# Fitting a nanobody to a MoaD/ThiS family protein

The site on this MoaD/ThiS family protein from Ignisphaera aggregans poses a mixed chemical problem. Its strands offer greasy side chains, while its loops carry charges, an aromatic ring and a glycine-rich tail. A binder has to cover the nonpolar surface without stranding the polar groups around it.

Target sequence: MKKKICVKLKVLPPFTPNLKTIESMLHLEDGPTLAKLLTKASNQGILEINKLIEGDELKDNIVILINGKTIFDLKQELNDGDRVVIMPLAPGG

Starting nanobody: QVQLQESGGGLVQAGGSLRLSCAASGNTNLIIAMGWYRQAPGKERELVASIWGYRRTNYADSVKGRFTISRDNAKNTVYLQMNSLKPEDTAVYYCAASVLDVPEDYTYPPRRYVYWGQGTQVTVSS

Computed backbone of the complex, before any changes:
């Protein structure tokens, strides 16, 4: 049986198309990874994936938190009820 | 909020190897980078190696090909494998961690703060 999960996503500027923070709940199917979440969110117009990813890696000017922990791997698996926040990395300081 | 403890320093002959370890404790969920700096007597502290996340590394030119930084995903521990040691590598080696300060409601980009260990002496005899 395929299991669906629900993920709460918050995306800060500049990664949103309208440069405003977007909050959304997204449903993902079997085998959900961070990469799949980002792709679905991009297809729904929530974020611009080309600003987050270069090749198969996250760019170094962003921070992704899953449940308050920094995550660096696009293959990171997601669980039902996960809270994901995507934000720019500020200059040091 | 983050405490860093170095280990693995000591005395070694030129050409030898040492492995430094740095264990992070406390509020480690927001560590984005870890690294090693060194300071020889009378000199300024200099970057030796850093690792962003778990895989993106950067090295000082003087140590490239001889030193390797790595980070254990499970243990919040960073390592510095030091091979082909030279007398000029003699210094106090400091672990550092770059840690995010995230605003409560995510209204603006997080800030970074750096935490330092107490240092471990590495002495390379000729």
């Amino acid at each position: 049986m395929k299991k669906k999960i629900c993920v709460k996503l918050k995306v800060l500027p500049p990664f949103t198309p309208n440069l405003k923070t977007i909050e959304s709940m997204l449903h993902l199917e079997d085998g959900p990874t961070l990469a799949k979440l980002l792709t679905k969110a991009s297809n729904q117009g929530i974020l611009e994936i080309n600003k987050l990813i270069e090749g198969d890696e996250l760019k170094d000017n962003i921070v992704i938190l899953i449940n308050g922990k920094t995550i660096f791997d696009l293959k990171q698996e997601l669980n039902d009820g996960d809270r994901v926040v995507i934000m720019p990395l500020a200059p040091g300081g | 909020q983050v405490q860093l403890q170095e280990s693995g320093g000591g005395l070694v002959q030129a050409g030898g190897s040492l492995r430094l370890s740095c264990a992070a404790s406390g509020n480690t969920n927001l560590i984005i980078a870890m690294g090693w700096y060194r300071q020889a007597p009378g000199k300024e502290r200099e970057l030796v190696a850093s690792i962003w996340g778990y895989r993106r590394t950067n090295y000082a030119d003087s140590v490239k090909g001889r030193f390797t930084i790595s980070r254990d995903n499970a243990k919040n521990t960073v390592y510095l494998q030091m091979n082909s040691l030279k007398p000029e590598d003699t210094a106090v080696y400091y672990c550092a961690a770059s840690v995010l300060d995230v605003p409560e409601d995510y209204t603006y980009p997080p800030r970074r703060y750096v935490y330092w260990g107490q240092g471990t002496q590495v002495t390379v005899s000729s």

All structures and binding outcomes here are computer predictions, and none comes from an experiment. Residues are numbered sequentially along each chain, with no antibody scheme applied. Target residues are always labelled as such, and all others belong to the binder.

At the start, CDR1 lies along target K69 and T70, CDR2 meets target F72, E57 and D60, and CDR3 spreads over the strands and tail. Each design is compared with the parent sequence, meaning the best one so far.

## 1. L100G

Q: Does L100G reduce binding to the target?

A: Yes, predicted binding falls sharply. L100 in CDR3 rests against target V63, and with glycine there the complex has no reliable modelled arrangement. Removing the side chain probably costs a hydrophobic anchor and may also loosen the loop. The parent sequence stays.

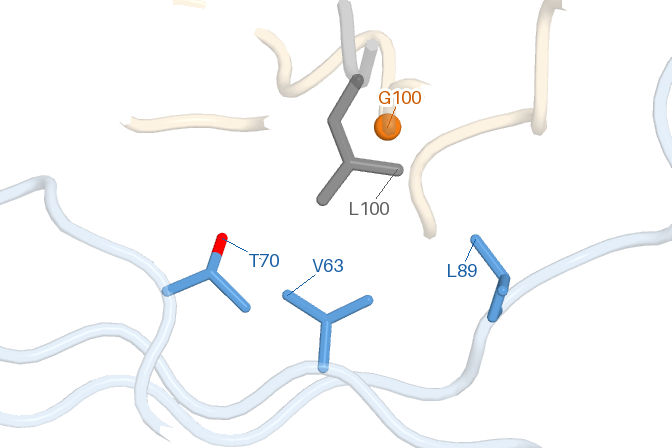
L100G near target V63, T70 and L89, with the old side chain gray, the new one orange and target residues blue. In every panel, a dashed line is a polar contact in that particular model; the text goes by what most predictions agree on, which may be fewer bonds.

## 2. P103T

Q: Would P103T strengthen how the binder grips the target?

A: Yes, the computed grip is stronger. Neither residue at this CDR3 position touches the target consistently. Elsewhere, P110 gains a contact with target V63 while V102 leaves target L65, so releasing proline's backbone constraint may let the loop settle differently. P103T joins the parent sequence.

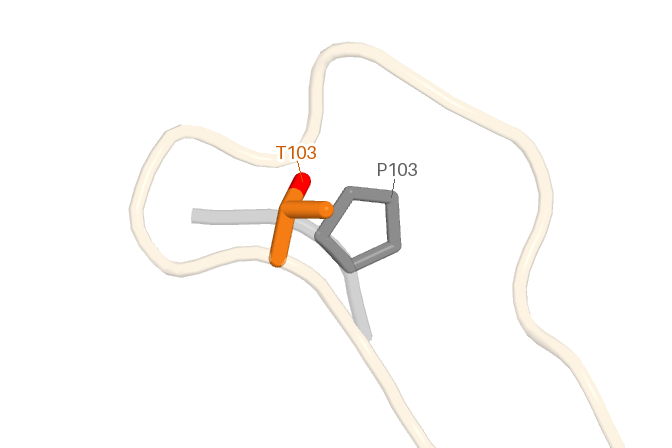
P103T, with no target residue near enough to be drawn.

## 3. W52Y

Q: Might the W52Y variant be expected to bind the target more poorly?

A: No; predicted binding is similar. In the parent sequence, W52 of CDR2 contacts target D60 and F72, whereas tyrosine keeps only F72. R56 also loses its salt bridge to target E57 and its hydrogen bond to the backbone of target L58. The smaller aromatic ring seems sufficient, but the mutation is not adopted here.

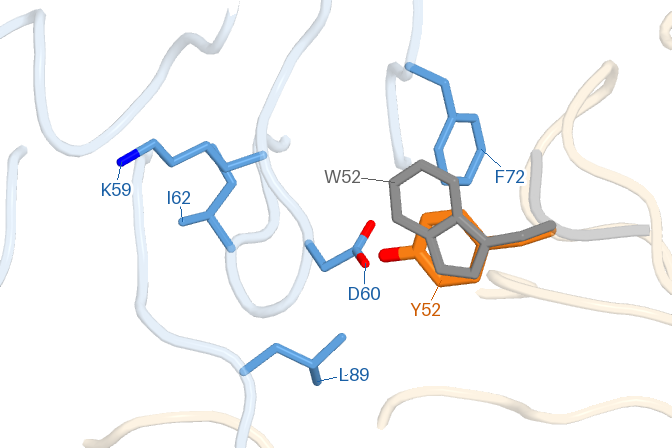
W52Y among target K59, D60, I62, F72 and L89.

## 4. W52Y and R112P

Q: Do W52Y and R112P together reduce binding?

A: No, they increase it in the prediction. Y52 again keeps target F72. In CDR3, R112 contacts target L89 and hydrogen-bonds to the backbone of target A90 and G92. Proline gives up those bonds but nestles against target L89 and G92, and P109 gains target A90.

Since W52Y alone changes little, R112P is the likely source of the gain, perhaps because a compact, rigid ring fits the tail better than a long, flexible side chain. Both mutations enter the parent sequence.

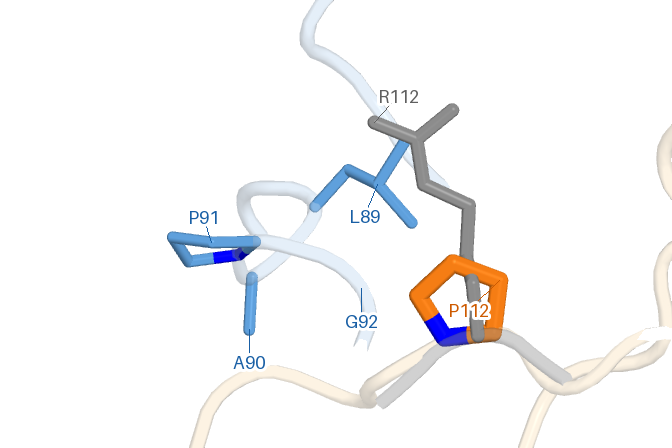
R112P beside target L89, A90, P91 and G92.

## 5. T107H, P110V and P112R

Q: Would T107H, P110V and P112R strengthen the grip?

A: No, the modelled grip is much weaker. In CDR3, T107 only brushes target K10 and L12, and histidine makes no lasting contact. V110 retains proline's contact with target M87 and its backbone hydrogen bond with target A90, but loses target V63. R112 keeps target L89 without G92, and the backbone bond from D105 to target K10 disappears.

Removing both prolines may relax a useful loop shape, though the mutations' separate effects are unknown. None is kept.

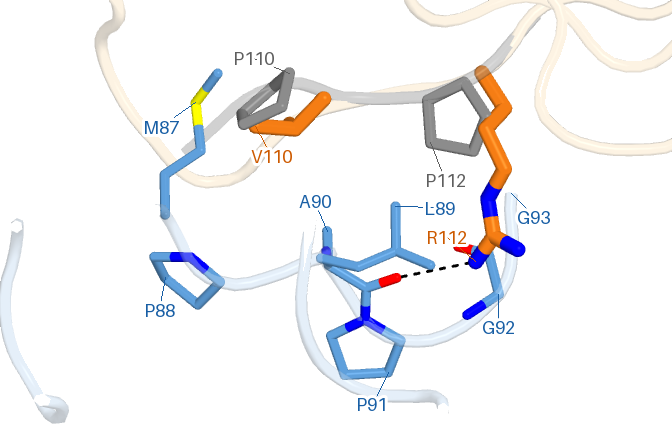
P110V and P112R along target M87 through G93.

## 6. I32V and R111E

Q: Might the I32V, R111E variant be expected to bind more poorly?

A: Yes, far poorer binding is expected. I32 in CDR1 spans target F72 and L89, while the shorter valine reaches only F72. Position 111 in CDR3 skims the tail with either charge. P110 loses target V63, and a new hydrogen bond from Y52 to the backbone of target I62 does not compensate. Thinner packing, the charge reversal or both could be responsible. The parent sequence is unchanged.

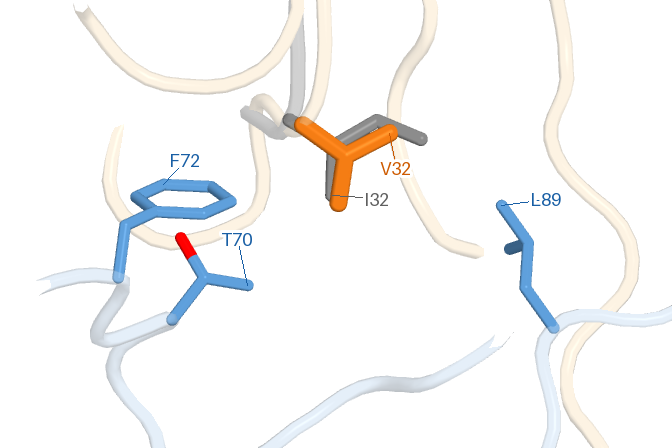
I32V near target T70, F72 and L89.

## 7. Y54T

Q: Does Y54T reduce binding to the target?

A: No, predicted binding holds. Y54 in CDR2 leans on target F72, and threonine has no persistent contact. That ring looks dispensable, possibly because I32 and Y52 also cover target F72. With no clear gain, the parent sequence keeps Y54.

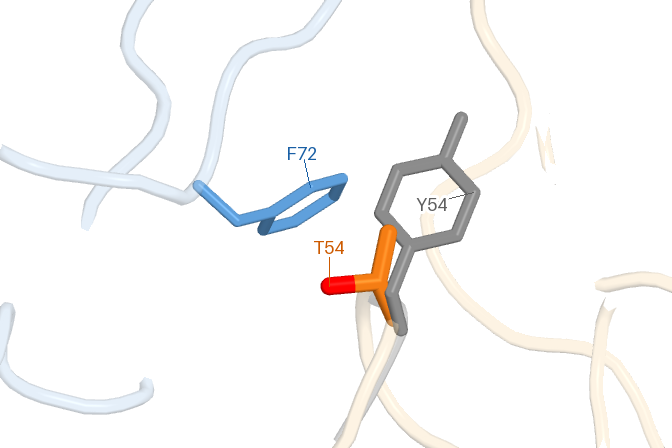
Y54T next to target F72.

## 8. L100A, P109Y and R111L

Q: Would L100A, P109Y and R111L strengthen the grip?

A: No, they greatly weaken the predicted grip. In the parent's CDR3, L100 meets target V63, P109 lies on target P88 and A90, and R111 grazes the tail. The variant has no dependable placement, so its contacts cannot be read. Shortening L100 is a suspect, given the glycine result, but the other mutations may contribute. All are dropped.

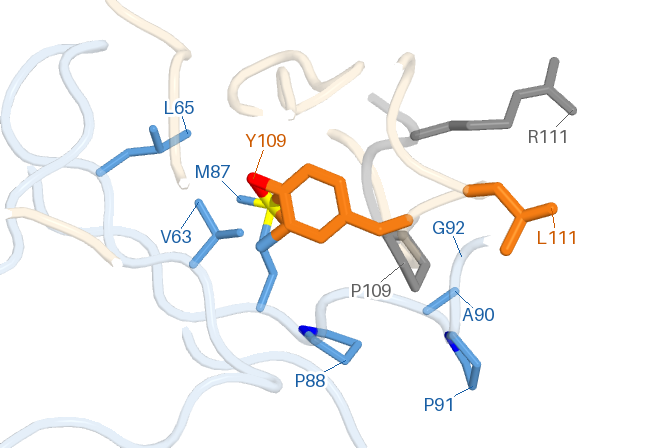
P109Y and R111L near target V63, L65, M87, P88 and A90 through G92.

## 9. Y52I, D105N and R111I

Q: Might the Y52I, D105N, R111I variant be expected to bind more poorly?

A: Yes, it should bind much more poorly, by prediction. Isoleucine at 52 loses the contact tyrosine makes with target F72. N105 preserves the backbone hydrogen bond to target K10, and I111, like arginine, only skims the tail. The missing aromatic contact is the clearest change, though it is not tested alone. The parent sequence stands.

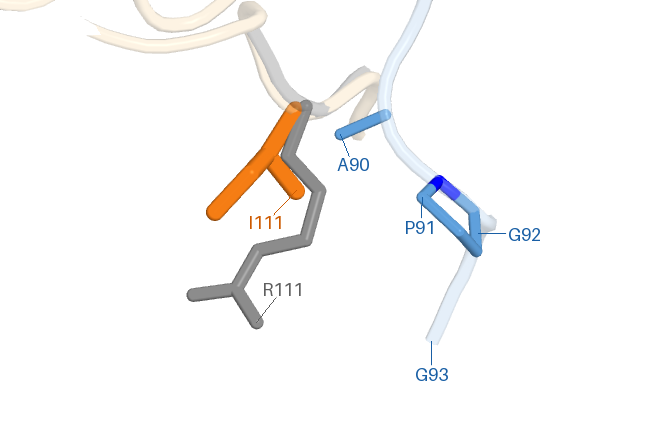
R111I beside target A90, P91, G92 and G93.

## 10. L30F

Q: Does L30F reduce binding to the target?

A: Yes, it reduces computed binding. Both leucine and phenylalanine at this CDR1 position sit against target L65, so the contacts do not explain the loss. The larger, flatter ring may simply fit less well. L30 is retained.

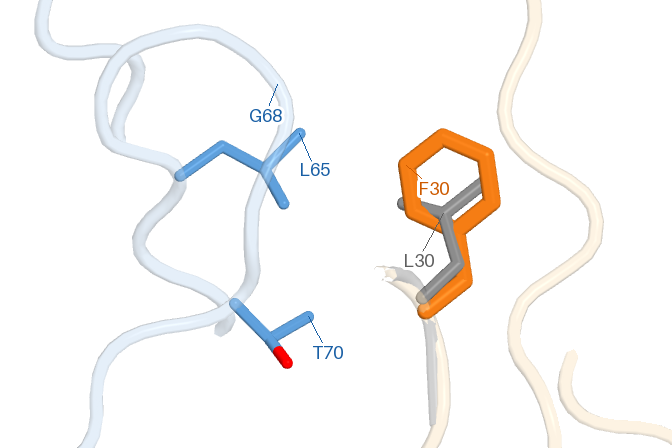
L30F near target L65, G68 and T70.

## 11. R56A and L100Y

Q: Would R56A with L100Y strengthen the grip?

A: No, the predicted grip is far weaker, and no convincing complex forms. Alanine cannot make the salt bridge from R56 in CDR2 to target D60, while tyrosine puts a bulky ring where L100 meets target V63. Either could be damaging, and neither is carried forward.

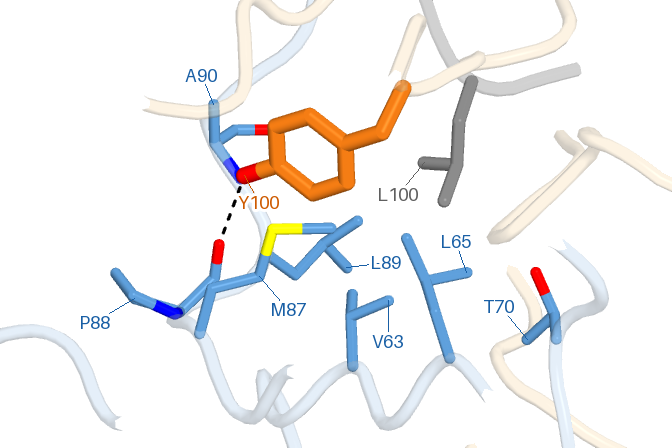
L100Y among target V63, L65, T70 and M87 through A90.

## 12. Y52W, Y106K and R111Q

Q: Might the Y52W, Y106K, R111Q variant be expected to bind more poorly?

A: Yes, much poorer binding is expected. Y106 in CDR3 covers target L65, V85 and M87, and lysine loses that whole patch. D105's bond to target K10 and P110's contact with target V63 also go.

Meanwhile, W52 adds target D60 to F72, Q111 settles on target A90, and Y108 gains target L12, P13 and P88. These additions do not rescue the design. Since tryptophan at 52 is tolerated earlier, replacing the ring on a greasy patch with a charge is a plausible cause. The parent sequence stays.

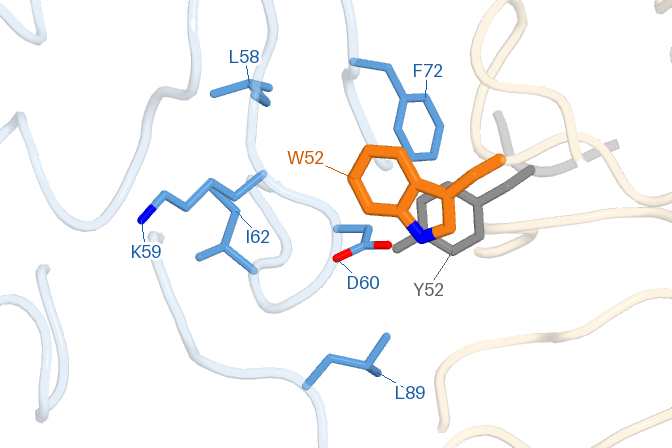
Y52W among target L58, K59, D60, I62, F72 and L89.

## 13. I31L, Y52W and P112S

Q: Do I31L, Y52W and P112S reduce binding?

A: Yes, modelled binding declines. L31 in CDR1 keeps the backbone hydrogen bond to target T70, and W52 reaches target N61 and L89 as well as F72. Serine at 112 trades proline's packing on target L89 and G92 for a hydrogen bond to the backbone of target G93. L100 gains target T70, but P110 loses target V63.

The result fits a preference for proline at 112 without proving it. These mutations are set aside.

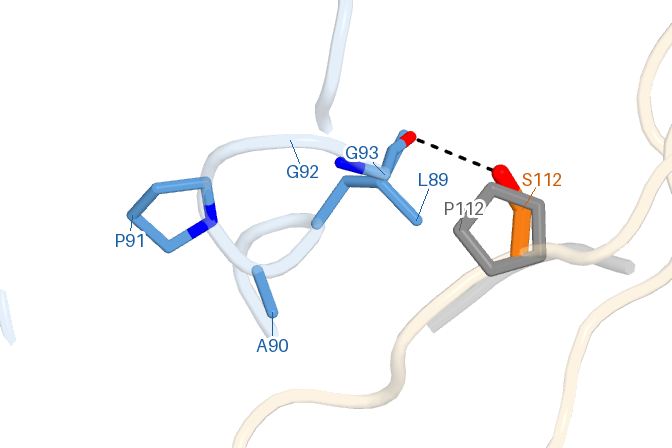
P112S beside target L89 through G93.

## 14. T103D, D105G and Y108R

Q: Would T103D, D105G and Y108R strengthen the grip?

A: Yes, they strengthen predicted binding. All lie in CDR3, and their contacts hardly change. Position 103 still has no stable partner, G105 keeps the backbone hydrogen bond to target K10, and R108 brushes target L12 and M87 as tyrosine does. The gain may come from loop shape or charge distribution, but no single mutation can be credited. All three join the parent sequence.

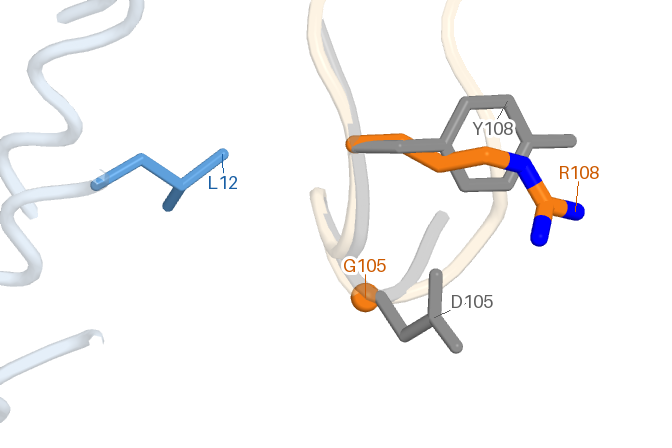
D105G and Y108R, shown with target L12.

## 15. N29W, Y52V and R55K

Q: Might the N29W, Y52V, R55K variant be expected to bind more poorly?

A: Yes, far poorer binding is expected, with no trustworthy docking arrangement. In the parent sequence, N29 of CDR1 rests on target K69 and hydrogen-bonds through its backbone to target T70. Y52 meets target F72, while R55 in CDR2 only grazes target E57. Tryptophan may crowd the backbone pairing, and valine may be too short to reach target F72. The parent sequence is retained.

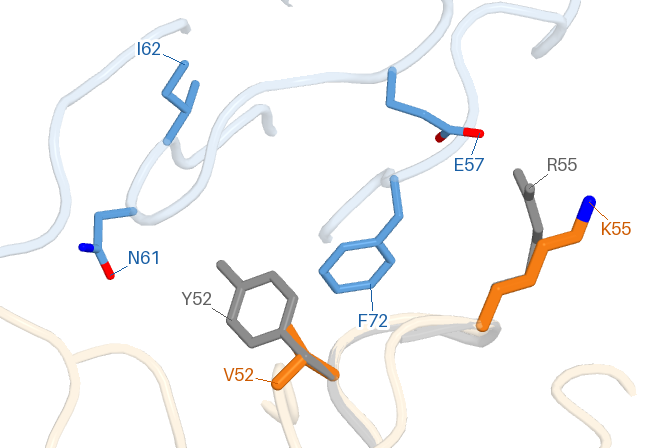
Y52V and R55K, with the variant overlaid on the earlier design's pose, near target E57, N61, I62 and F72.

## 16. R55S, R56Y and L100K

Q: Do R55S, R56Y and L100K reduce binding?

A: Yes, predicted binding drops steeply, and the binder's position becomes uncertain. R55S removes a side chain that scarcely reaches target E57, R56Y removes the charge paired with target D60, and L100K puts a charge where leucine meets the nonpolar target V63. The latter two seem the likelier causes, but cannot be separated. None is kept.

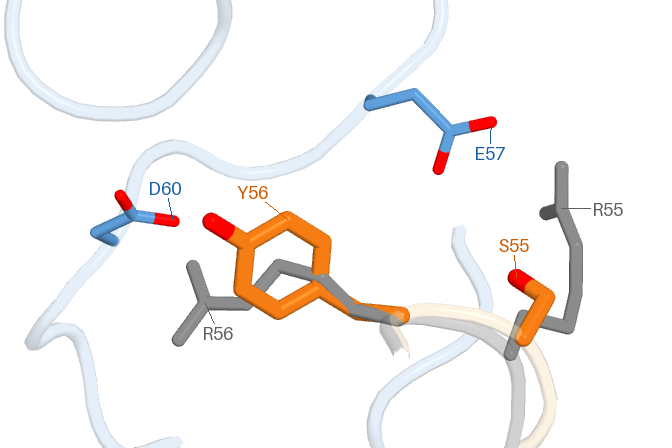
R56Y and R55S, with the variant overlaid on the earlier design's pose, near target E57 and D60.

## What this target wants from a binder

Design 14 is the best overall. It carries W52Y, P103D, D105G, Y108R and R112P relative to the start, and is predicted to bind far better, with a confidently modelled interface.

Final nanobody: QVQLQESGGGLVQAGGSLRLSCAASGNTNLIIAMGWYRQAPGKERELVASIYGYRRTNYADSVKGRFTISRDNAKNTVYLQMNSLKPEDTAVYYCAASVLDVDEGYTRPPRPYVYWGQGTQVTVSS

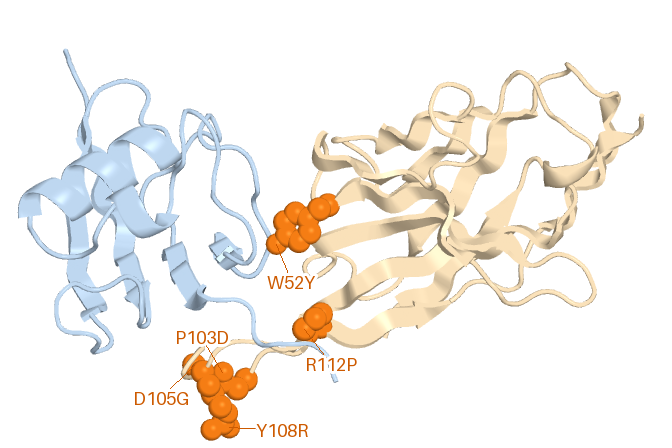
The final complex, with the target pale blue, the binder pale orange and side chains that differ from the start as orange spheres.

The predictions favor close nonpolar packing on the target's strands. Leucine at 100 against target V63 has the most direct support, and leucine at 30 suits target L65 better than phenylalanine. Evidence from combined mutations also favors an aromatic ring at 106 over target L65, V85 and M87, another at 52 against target F72, and isoleucine at 32 spanning target F72 and L89. The ring at 54 appears optional.

Along the target's tail, the predictions favor proline at 112 and, less certainly, at 109 and 110. Backbone hydrogen bonds tie N29 and I31 to target T70, position 105 to target K10, and P110 to target A90. R56 supplies a positive charge for target D60, although it is never tested alone. Position 103 does better without proline, despite making no steady contact.

The changes to avoid, on these predictions, are replacing L100, putting charges on the greasy patch, and swapping the ring at 52 for a branched aliphatic side chain. Extra bulk or new contacts do not by themselves improve predicted binding.